Side-chain replacements in a minibinder against a SnoaL-like protein

The target was a SnoaL-like protein from Microbacterium, possibly a single domain of it. The binding site lay mainly on its β-strands, where a patch rich in valine was bordered by aromatic, polar and charged residues. The binder was a 65-residue minibinder.

Target sequence: MTASETLARYIAATNTHDFDEVQQLLDASAVYYFGDATCAGLAAVRAYFERTWALIPDEDYGAEDITWVVDAADAAVAVYTYRWSGHIDGQTRSGSGRATNVFHRTDSGWRLVHEHLSAGSAEEAGAGSDGDDICHSDR

Starting binder sequence: QEKRTLTDEEFKAFIDRLIEERSGPGFFRLLDALERVLGGDESPVVREALDRMRAARAADEAAAQ

Structure prediction before any mutation:
């Protein structure tokens, strides 16, 4: 399975809203940077995803305009536009921005080591808050 | 959506943009991840890019003092 196929599976796994599916594609030491929040390791990342899915039960997440900035035998880096949509407390919500995913190939396949989210448009601007206790600020 | 891989020149341009647009904590964490995945077994182009990112981090740290 290639890094490109792994990215596609990762996006599909996030849309299952089941972290056991997502975890299969993550390195055990994966770090997510969500702008004003950092989630290091699987327990913190799980808590972040599950909190988000509880807030946005119908969240749909996608990747557009994927460019592979590194495509080596055992290392790969993708940059893409992320988009999400769903409802929070009955209100339609959506957002977008830039995502960078870092993958490393292991004996068991490719694993996501790092996800970095950065600002891509003004539509994702919610109320600014300290994201450490919530672990997510752009959804 | 069409997959493509960057040429060496496109990769250098991408690194230039990362350095230009960098924000403190996010940039440092991205650099750490790239070093973990690419370090020690990287092409000369990648090694130079990592060195440039390290220099940018050092400049930011010095400016913050």
């Amino acid at each position: 399975m290639t890094a490109s196929e792994t990215l596609a599976r990762y996006i599909a796994a996030t849309n299952t809203h089941d972290f056991d599916e997502v975890q299969q594609l993550l390195d055990a030491s994966a770090v997510y940077y969500f702008g004003d929040a950092t989630c290091a390791g699987l327990a913190a990342v799980r808590a972040y995803f599950e909190r988000t899915w509880a807030l946005i039960p119908d969240e749909d997440y996608g990747a557009e305009d994927i460019t592979w900035v590194v495509d080596a035998a055992d290392a790969a880096v993708a940059v893409y536009t992320y988009r999400w949509s769903g409802h929070i407390d009955g209100q339609t919500r959506s957002g977008s921005g830039r995502a960078t995913n870092v993958f490393h190939r292991t004996d068991s396949g490719w694993r996501l080591v790092h996800e970095h989210l950065s600002a891509g448009s003004a539509e994702e601007a919610g109320a600014g808050s300290d994201g450490d206790d919530i672990c997510h600020s752009d959804r | 959506q069409e997959k493509r891989t960057l040429t060496d020149e496109e990769f250098k341009a991408f690194i230039d943009r990362l350095i230009e647009e960098r924000s403190g904590p996010g940039f440092f964490r991205l650099l750490d991840a790239l070093e973990r995945v690419l370090g020690g077994d990287e092409s000369p182009v990648v090694r130079e890019a990592l060195d440039r990112m390290r220099a940018a981090r050092a400049a930011d740290e010095a400016a913050a003092q």

All structures and effects described here were computed, and none was confirmed by experiment. Each variant was compared with the current lead, initially the starting design, and every replacement was made in the binder.

1. The first variant had methionine in place of both Gln1 and Arg4 in the N-terminal loop. Gln1 had no lasting contact, while Arg4 formed a backbone hydrogen bond with target Trp68. The pair was predicted to be neutral and was not kept. Met1 stayed free, Met4 only grazed Trp68, and binder Lys3 exchanged its salt bridge to target Asp71 for packing. New packing by binder Arg17 and Arg29 may have offset the lost polar contacts.

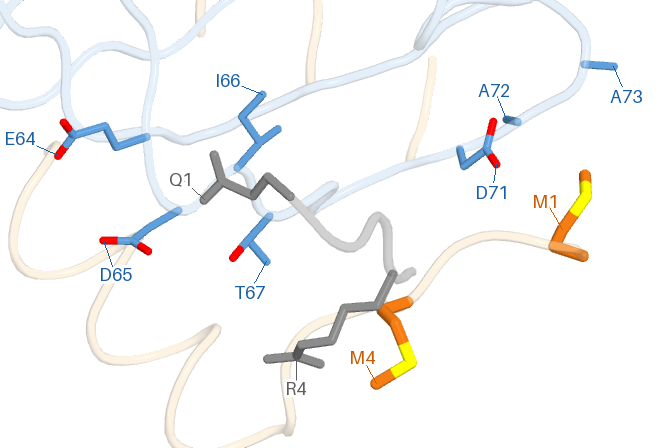
Methionine in place of Arg4 and Gln1 near target Ile66, Thr67 and Asp71, with old side chains gray, new ones orange and target residues blue. These views use one predicted model apiece and draw its polar contacts as dashes; the discussion ignores those that don't recur across predictions.

2. Glutamine was put in place of Arg4, isoleucine in place of Leu34 and serine in place of Val37. In helix 2, Leu34 brushed target Val77 and Val102, and Val37 sat against target Ala75, Val102, His104 and Val113. Predicted binding was reduced, and the complex could not be modelled reliably. A small polar serine would plausibly fill the largely nonpolar site of Val37 poorly, although the other replacements may have contributed.

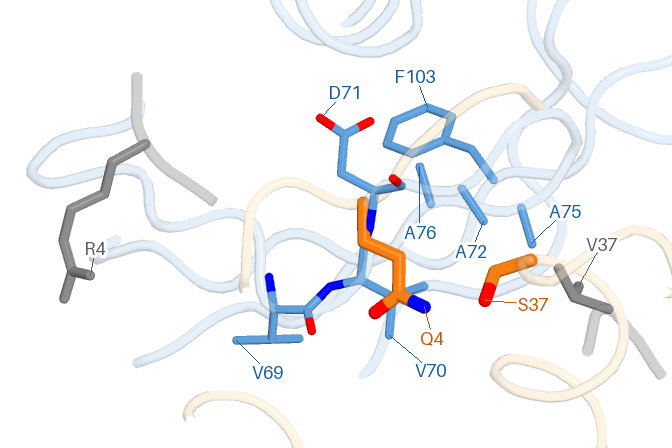
Serine in place of Val37 and glutamine in place of Arg4, laid onto the earlier pose near target Val70, Asp71 and Ala75.

3. This variant carried valine in place of Gly26, lysine in place of Arg29 and isoleucine in place of Val37. The Gly26 backbone hydrogen-bonded to target His116, Arg29 rested on target Thr38, and Val37 occupied the site around target Val102. The combination was predicted to be deleterious, with an uncertain pose. Added bulk at position 26 or 37 could have held helix 2 away from the strands.

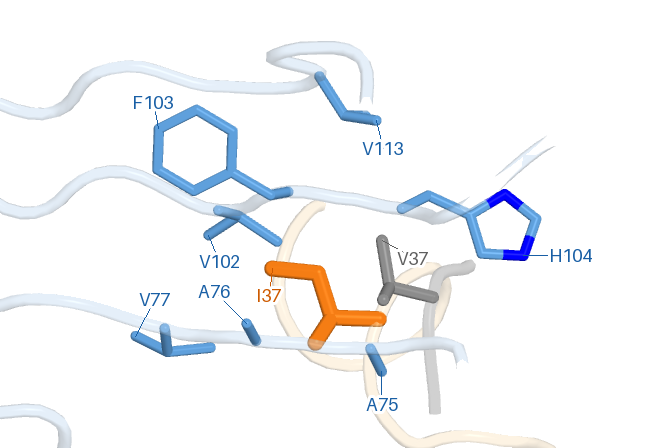
Isoleucine in place of Val37, laid onto the earlier pose beside target Ala75, Val102, His104 and Val113.

4. Methionine in place of Pro25, which had no lasting contact, accompanied leucine in place of Val37, which packed between target Ala75 and Val113. Predicted binding was reduced, and no dependable pose emerged. Leucine is as nonpolar as valine, so the site may have been selective for size and shape. Losing the proline early in helix 2 remained another explanation.

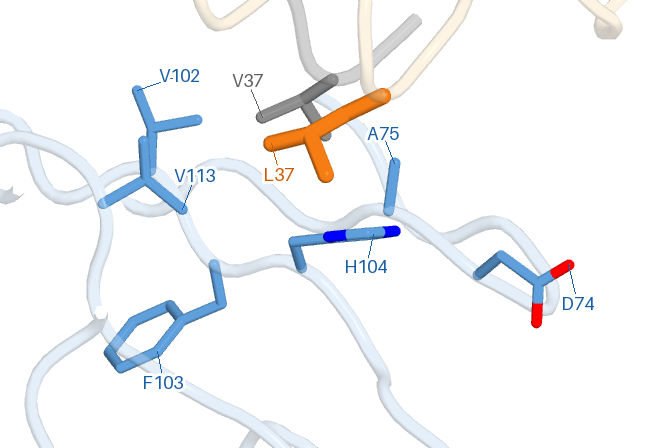
Leucine in place of Val37 beside target Ala75, Val102, His104 and Val113.

5. Leucine was introduced in place of Pro25, and lysine in place of Leu38, which lay against target Val70 and Ala75. This variant was predicted to be deleterious, and its placement was unresolved. Bringing a charge onto those nonpolar side chains was probably costly, though this variant also lacked the proline.

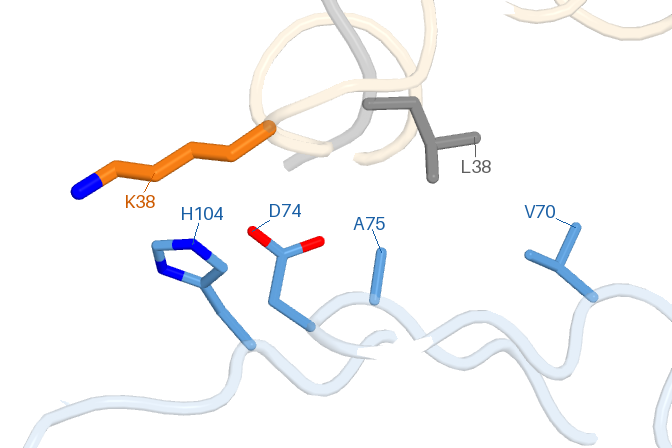
Lysine in place of Leu38, laid onto the earlier pose near target Val70, Asp74 and Ala75.

6. The next variant had arginine in place of Gln1, tyrosine in place of Thr5 and histidine in place of Ala33. Gln1 was free, Thr5 packed against and hydrogen-bonded to target Asp71, and Ala33 touched target His114. Predicted binding was reduced, with no trustworthy model of the complex. Either new ring might have crowded a position previously filled by a small side chain.

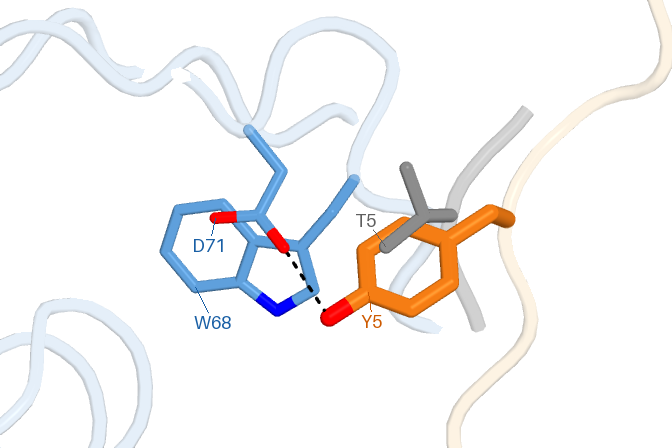
Tyrosine in place of Thr5 beside target Trp68 and Asp71.

7. Glutamate in place of both Arg4 and Gly26 was combined with tyrosine in place of Phe11. Arg4 and Gly26 made backbone hydrogen bonds to target Trp68 and His116, respectively, and Phe11 in helix 1 covered target Val69 and Val70. The set was predicted to be deleterious and left the pose in doubt. Possible causes included a hydroxyl against the valines, crowding at position 26 and added negative charge facing an acidic target.

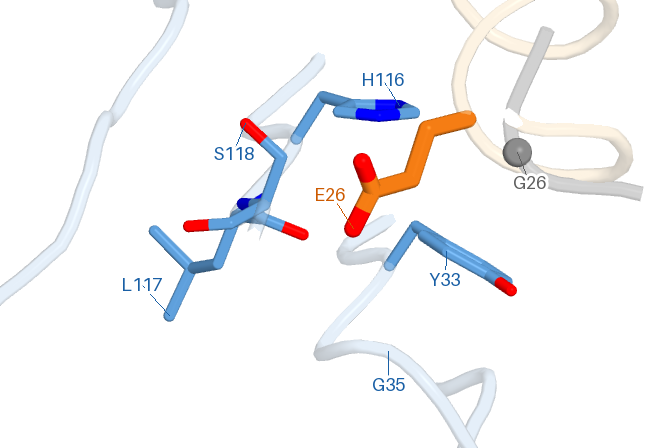
Glutamate in place of Gly26, laid onto the earlier pose near target Tyr33, Gly35 and His116.

8. Leucine stood in place of the free Gln1, glutamate in place of Leu6 and lysine in place of Arg36. Leu6 packed on target Thr67 and Val69 and made a backbone hydrogen bond to Trp68. Arg36 formed a salt bridge with target Asp27 and leaned on Val113. Predicted binding was reduced, and the binder could not be placed with confidence. Lysine preserved the charge, making a carboxylate at the nonpolar Leu6 site the likelier, though unproven, cause.

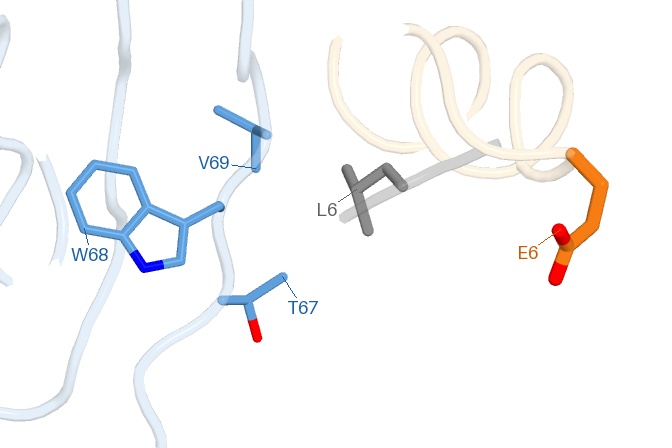
Glutamate in place of Leu6, laid onto the earlier pose beside target Thr67, Trp68 and Val69.

9. Valine was tested alone in place of Thr5, which packed against and hydrogen-bonded to target Asp71. The replacement was predicted to be beneficial, and this variant became the current lead. Val5 kept the packing without the hydrogen bond, and binder Arg36 gained a hydrogen bond to target Ser29. Valine resembles threonine in shape and favors an extended backbone, so it may have steadied the segment running alongside target Trp68.

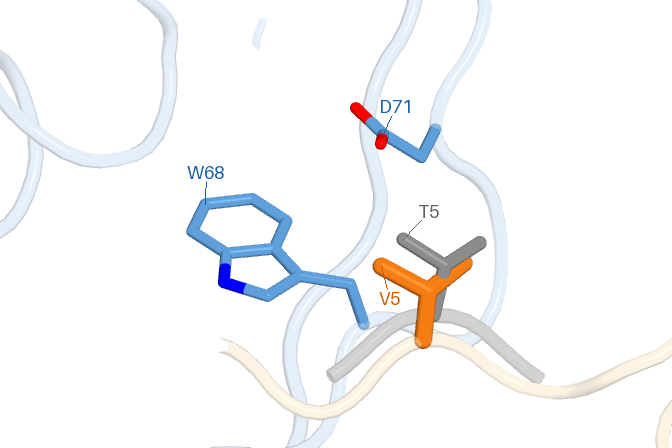
Valine in place of Thr5 beside target Trp68 and Asp71.

10. Tyrosine in place of Phe11, isoleucine in place of Phe14 and glycine in place of Arg29 were introduced together. In the current lead, both phenylalanines contacted target Val69, and Arg29 lay on target Tyr33. Predicted binding was greatly reduced, without a reliable pose. Altering both rings may have disrupted the covering of Val69, and glycine could have destabilized helix 2.

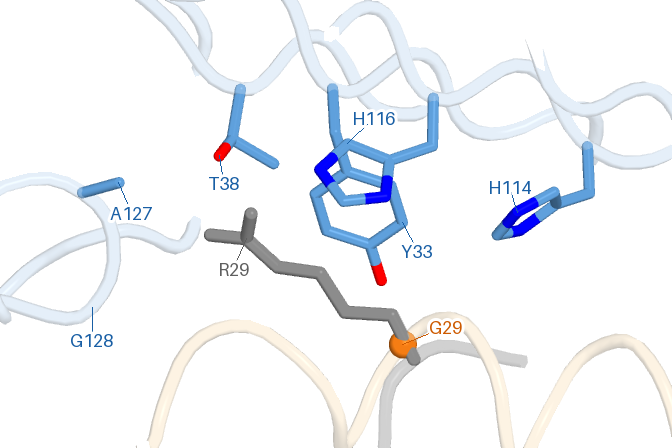
Glycine in place of Arg29, laid onto the earlier pose near target Tyr33, Thr38, His114 and His116.

11. This variant had glutamine in place of Arg4, valine in place of Pro25 and serine in place of Gly26. Arg4 packed on target Thr67 and retained its backbone bond to Trp68, Pro25 was free, and Gly26 lightly touched target His116. The combination was predicted to be strongly deleterious, and the pose was uncertain. Removing both proline and glycine may have reshaped the beginning of helix 2, although an effect of Gln4 could not be excluded.

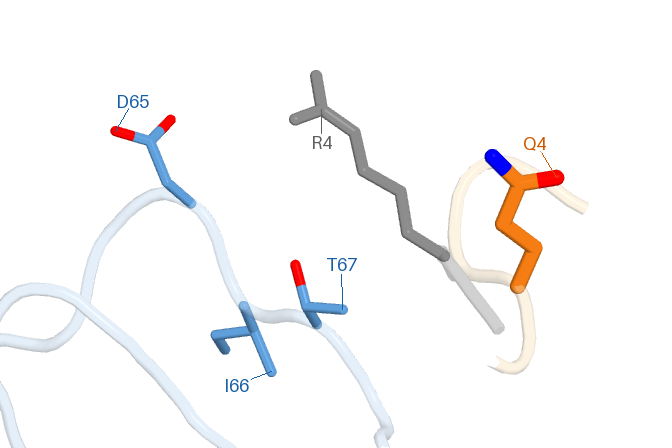
Glutamine in place of Arg4 near target Asp65, Ile66 and Thr67.

12. Leucine was placed at position 3 in place of Lys3, with phenylalanine in place of Arg4. Lys3 rested on target Trp68 and formed a salt bridge with Asp71, while Arg4 contacted target Thr67 and Trp68. Predicted binding was sharply reduced, and no credible pose was found. Both positive charges were lost from a segment facing acidic residues. Since methionine had been tolerated at position 4, the loss of Lys3 or the bulk of phenylalanine seemed the more probable cause.

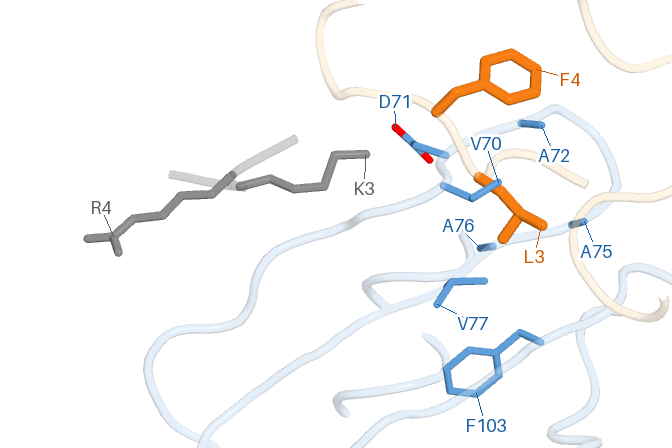
Leucine in place of Lys3 and phenylalanine in place of Arg4, laid onto the earlier pose near target Val70, Asp71 and Ala72.

13. Methionine in place of Lys3 came with phenylalanine in place of Val5 and isoleucine in place of Phe11. Lys3 and Val5 both met target Asp71, and Phe11 touched target Val69. The variant was predicted to be strongly deleterious and could not be positioned reliably. It repeated features of earlier unfavorable variants, namely an uncharged residue at position 3, a ring at position 5 and loss of Phe11, any of which might have been responsible.

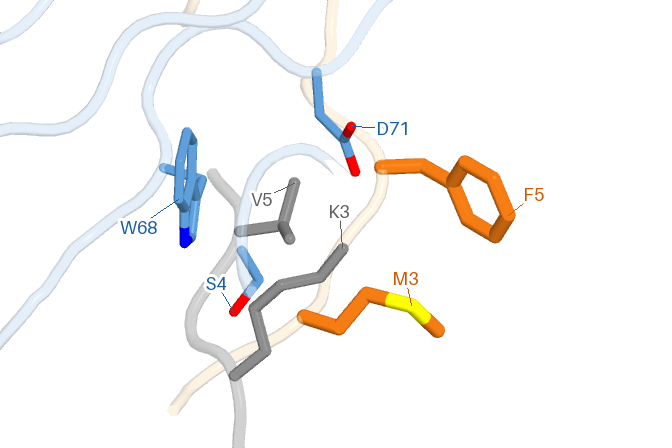
Methionine in place of Lys3 and phenylalanine in place of Val5 near target Ser4, Trp68 and Asp71.

14. Isoleucine was used in place of Val5, asparagine in place of Leu6 and leucine in place of Phe14. Val5 touched target Asp71, Leu6 lay along target Thr67 to Val69, and Phe14 also packed on Val69. Predicted binding was much reduced, with the pose unresolved. As with glutamate earlier, a polar residue at position 6 may have suited this surface poorly, and the smaller Leu14 could have left a gap.

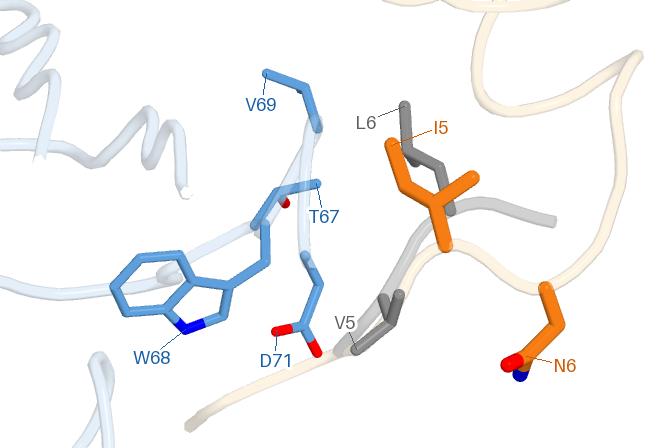
Isoleucine in place of Val5 and asparagine in place of Leu6 beside target Thr67, Trp68, Val69 and Asp71.

15. The variant combined aspartate in place of Ser23, alanine in place of Arg29 and glycine in place of Ala49. Only Arg29 had a steady contact, with target Tyr33. The set was predicted to be strongly beneficial and became the current lead. Asp23, in the loop before helix 2, packed against and hydrogen-bonded to Tyr33. Ala29 just reached target Val31 and His114, and Gly49 in helix 3 made no contact. Binder Gly26 regained its bond to target His116, and binder Glu21 paired with target Arg98, although binder Arg17 also approached that like charge. The contacts of binder Arg36 with target Ser29 and binder Leu38 with target Ala75 were lost. Removing the arginine may have opened Tyr33 to the aspartate while alanine preserved the helix, but no replacement was tested alone.

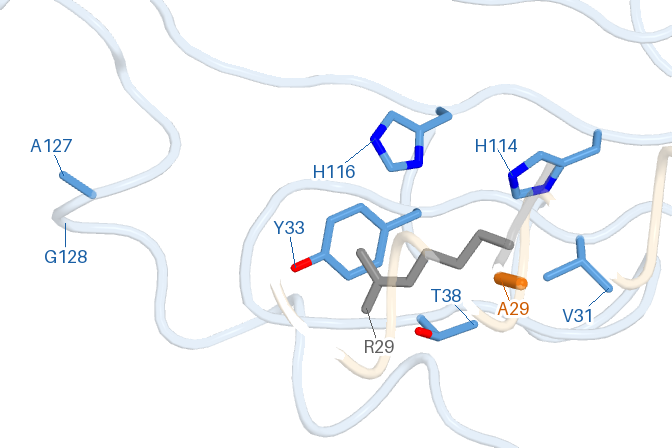
Alanine in place of Arg29 near target Val31, Tyr33, Thr38 and His114.

16. Arginine was introduced in place of Lys12 in helix 1, and serine in place of Asp41 in a loop. Neither old residue steadily touched the target in the current lead. Predicted binding was improved, and both replacements were carried forward. The new residues were equally free, so contacts did not explain the gain. Asp41 had been near target Asp74 in the starting design, and removing its charge may have eased a longer-range repulsion.

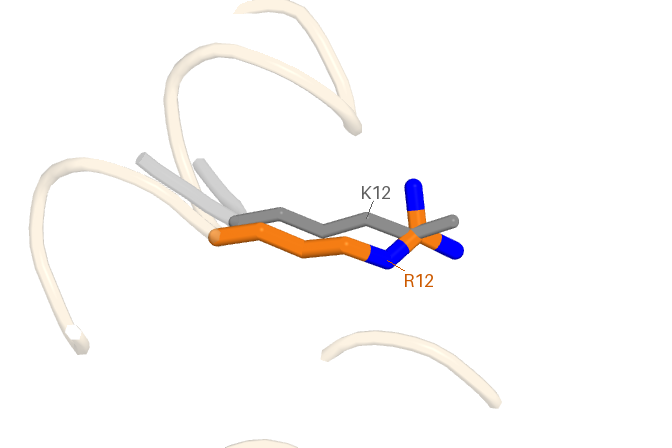
Arginine in place of Lys12, with no target residue close enough to be drawn.

17. Phenylalanine was tested alone in place of Ala29, which only skimmed target Val31 and His114. The replacement was predicted to be neutral, and the current lead was retained. Phe29 packed on target Val31 and Thr38, suggesting that this position had room for a ring but gained little from it.

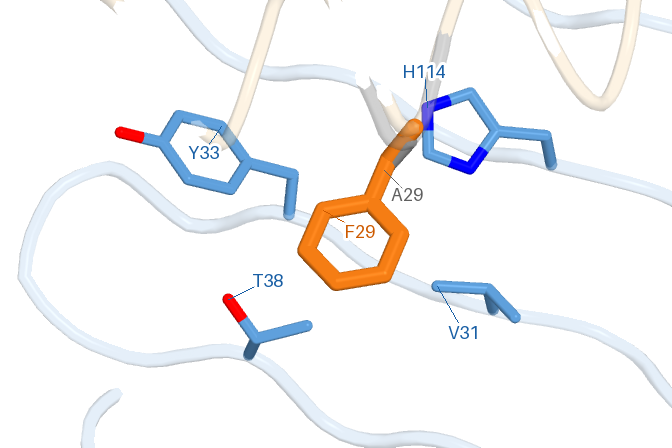
Phenylalanine in place of Ala29 beside target Val31, Tyr33, Thr38 and His114.

The best design was variant 16, which differed from the start by Val5, Arg12, Asp23, Ala29, Ser41 and Gly49. Its predicted binding was greatly improved, and its interface was modelled with confidence.

Final binder sequence: QEKRVLTDEEFRAFIDRLIEERDGPGFFALLDALERVLGGSESPVVREGLDRMRAARAADEAAAQ

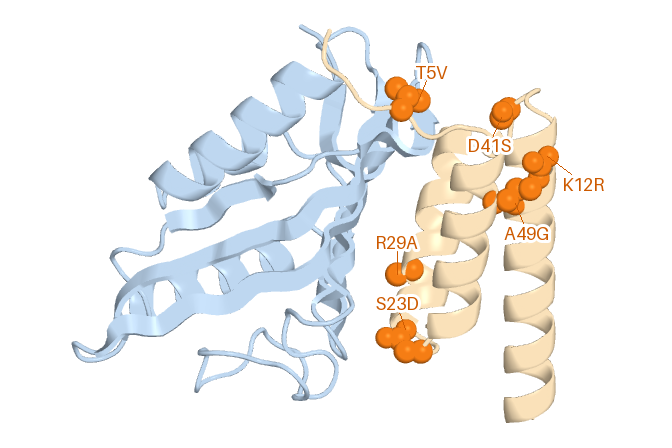
The final complex, with the target pale blue, the binder pale orange and side chains that differ from the start shown as orange spheres.

Overall, the predictions favored an extended N-terminal segment with backbone bonds from binder positions 4 and 6 to target Trp68, and with lysine at 3 and valine at 5 against target Asp71. Binder Leu6, Phe11 and Phe14 provided nonpolar cover for target Val69. In helix 2, the favored design placed compact Ala33 and Val37 against target Val102, with Leu30 on target His114, Leu34 also on Val102 and Leu38 on target Val70. Polar contacts bordered this patch: binder Asp23 to target Tyr33, the Gly26 backbone to target His116, and Arg36 to target Asp27. Position 29 accepted alanine or phenylalanine.

The predictions disfavored variants with polar residues at binder positions 6, 37 or 38, larger side chains at 26, 33 or 37, rings at 5, or loss of Lys3, Phe11, Phe14 or Pro25. Each of these came with other replacements and an uncertain pose, so they remained cautions and not established individual effects.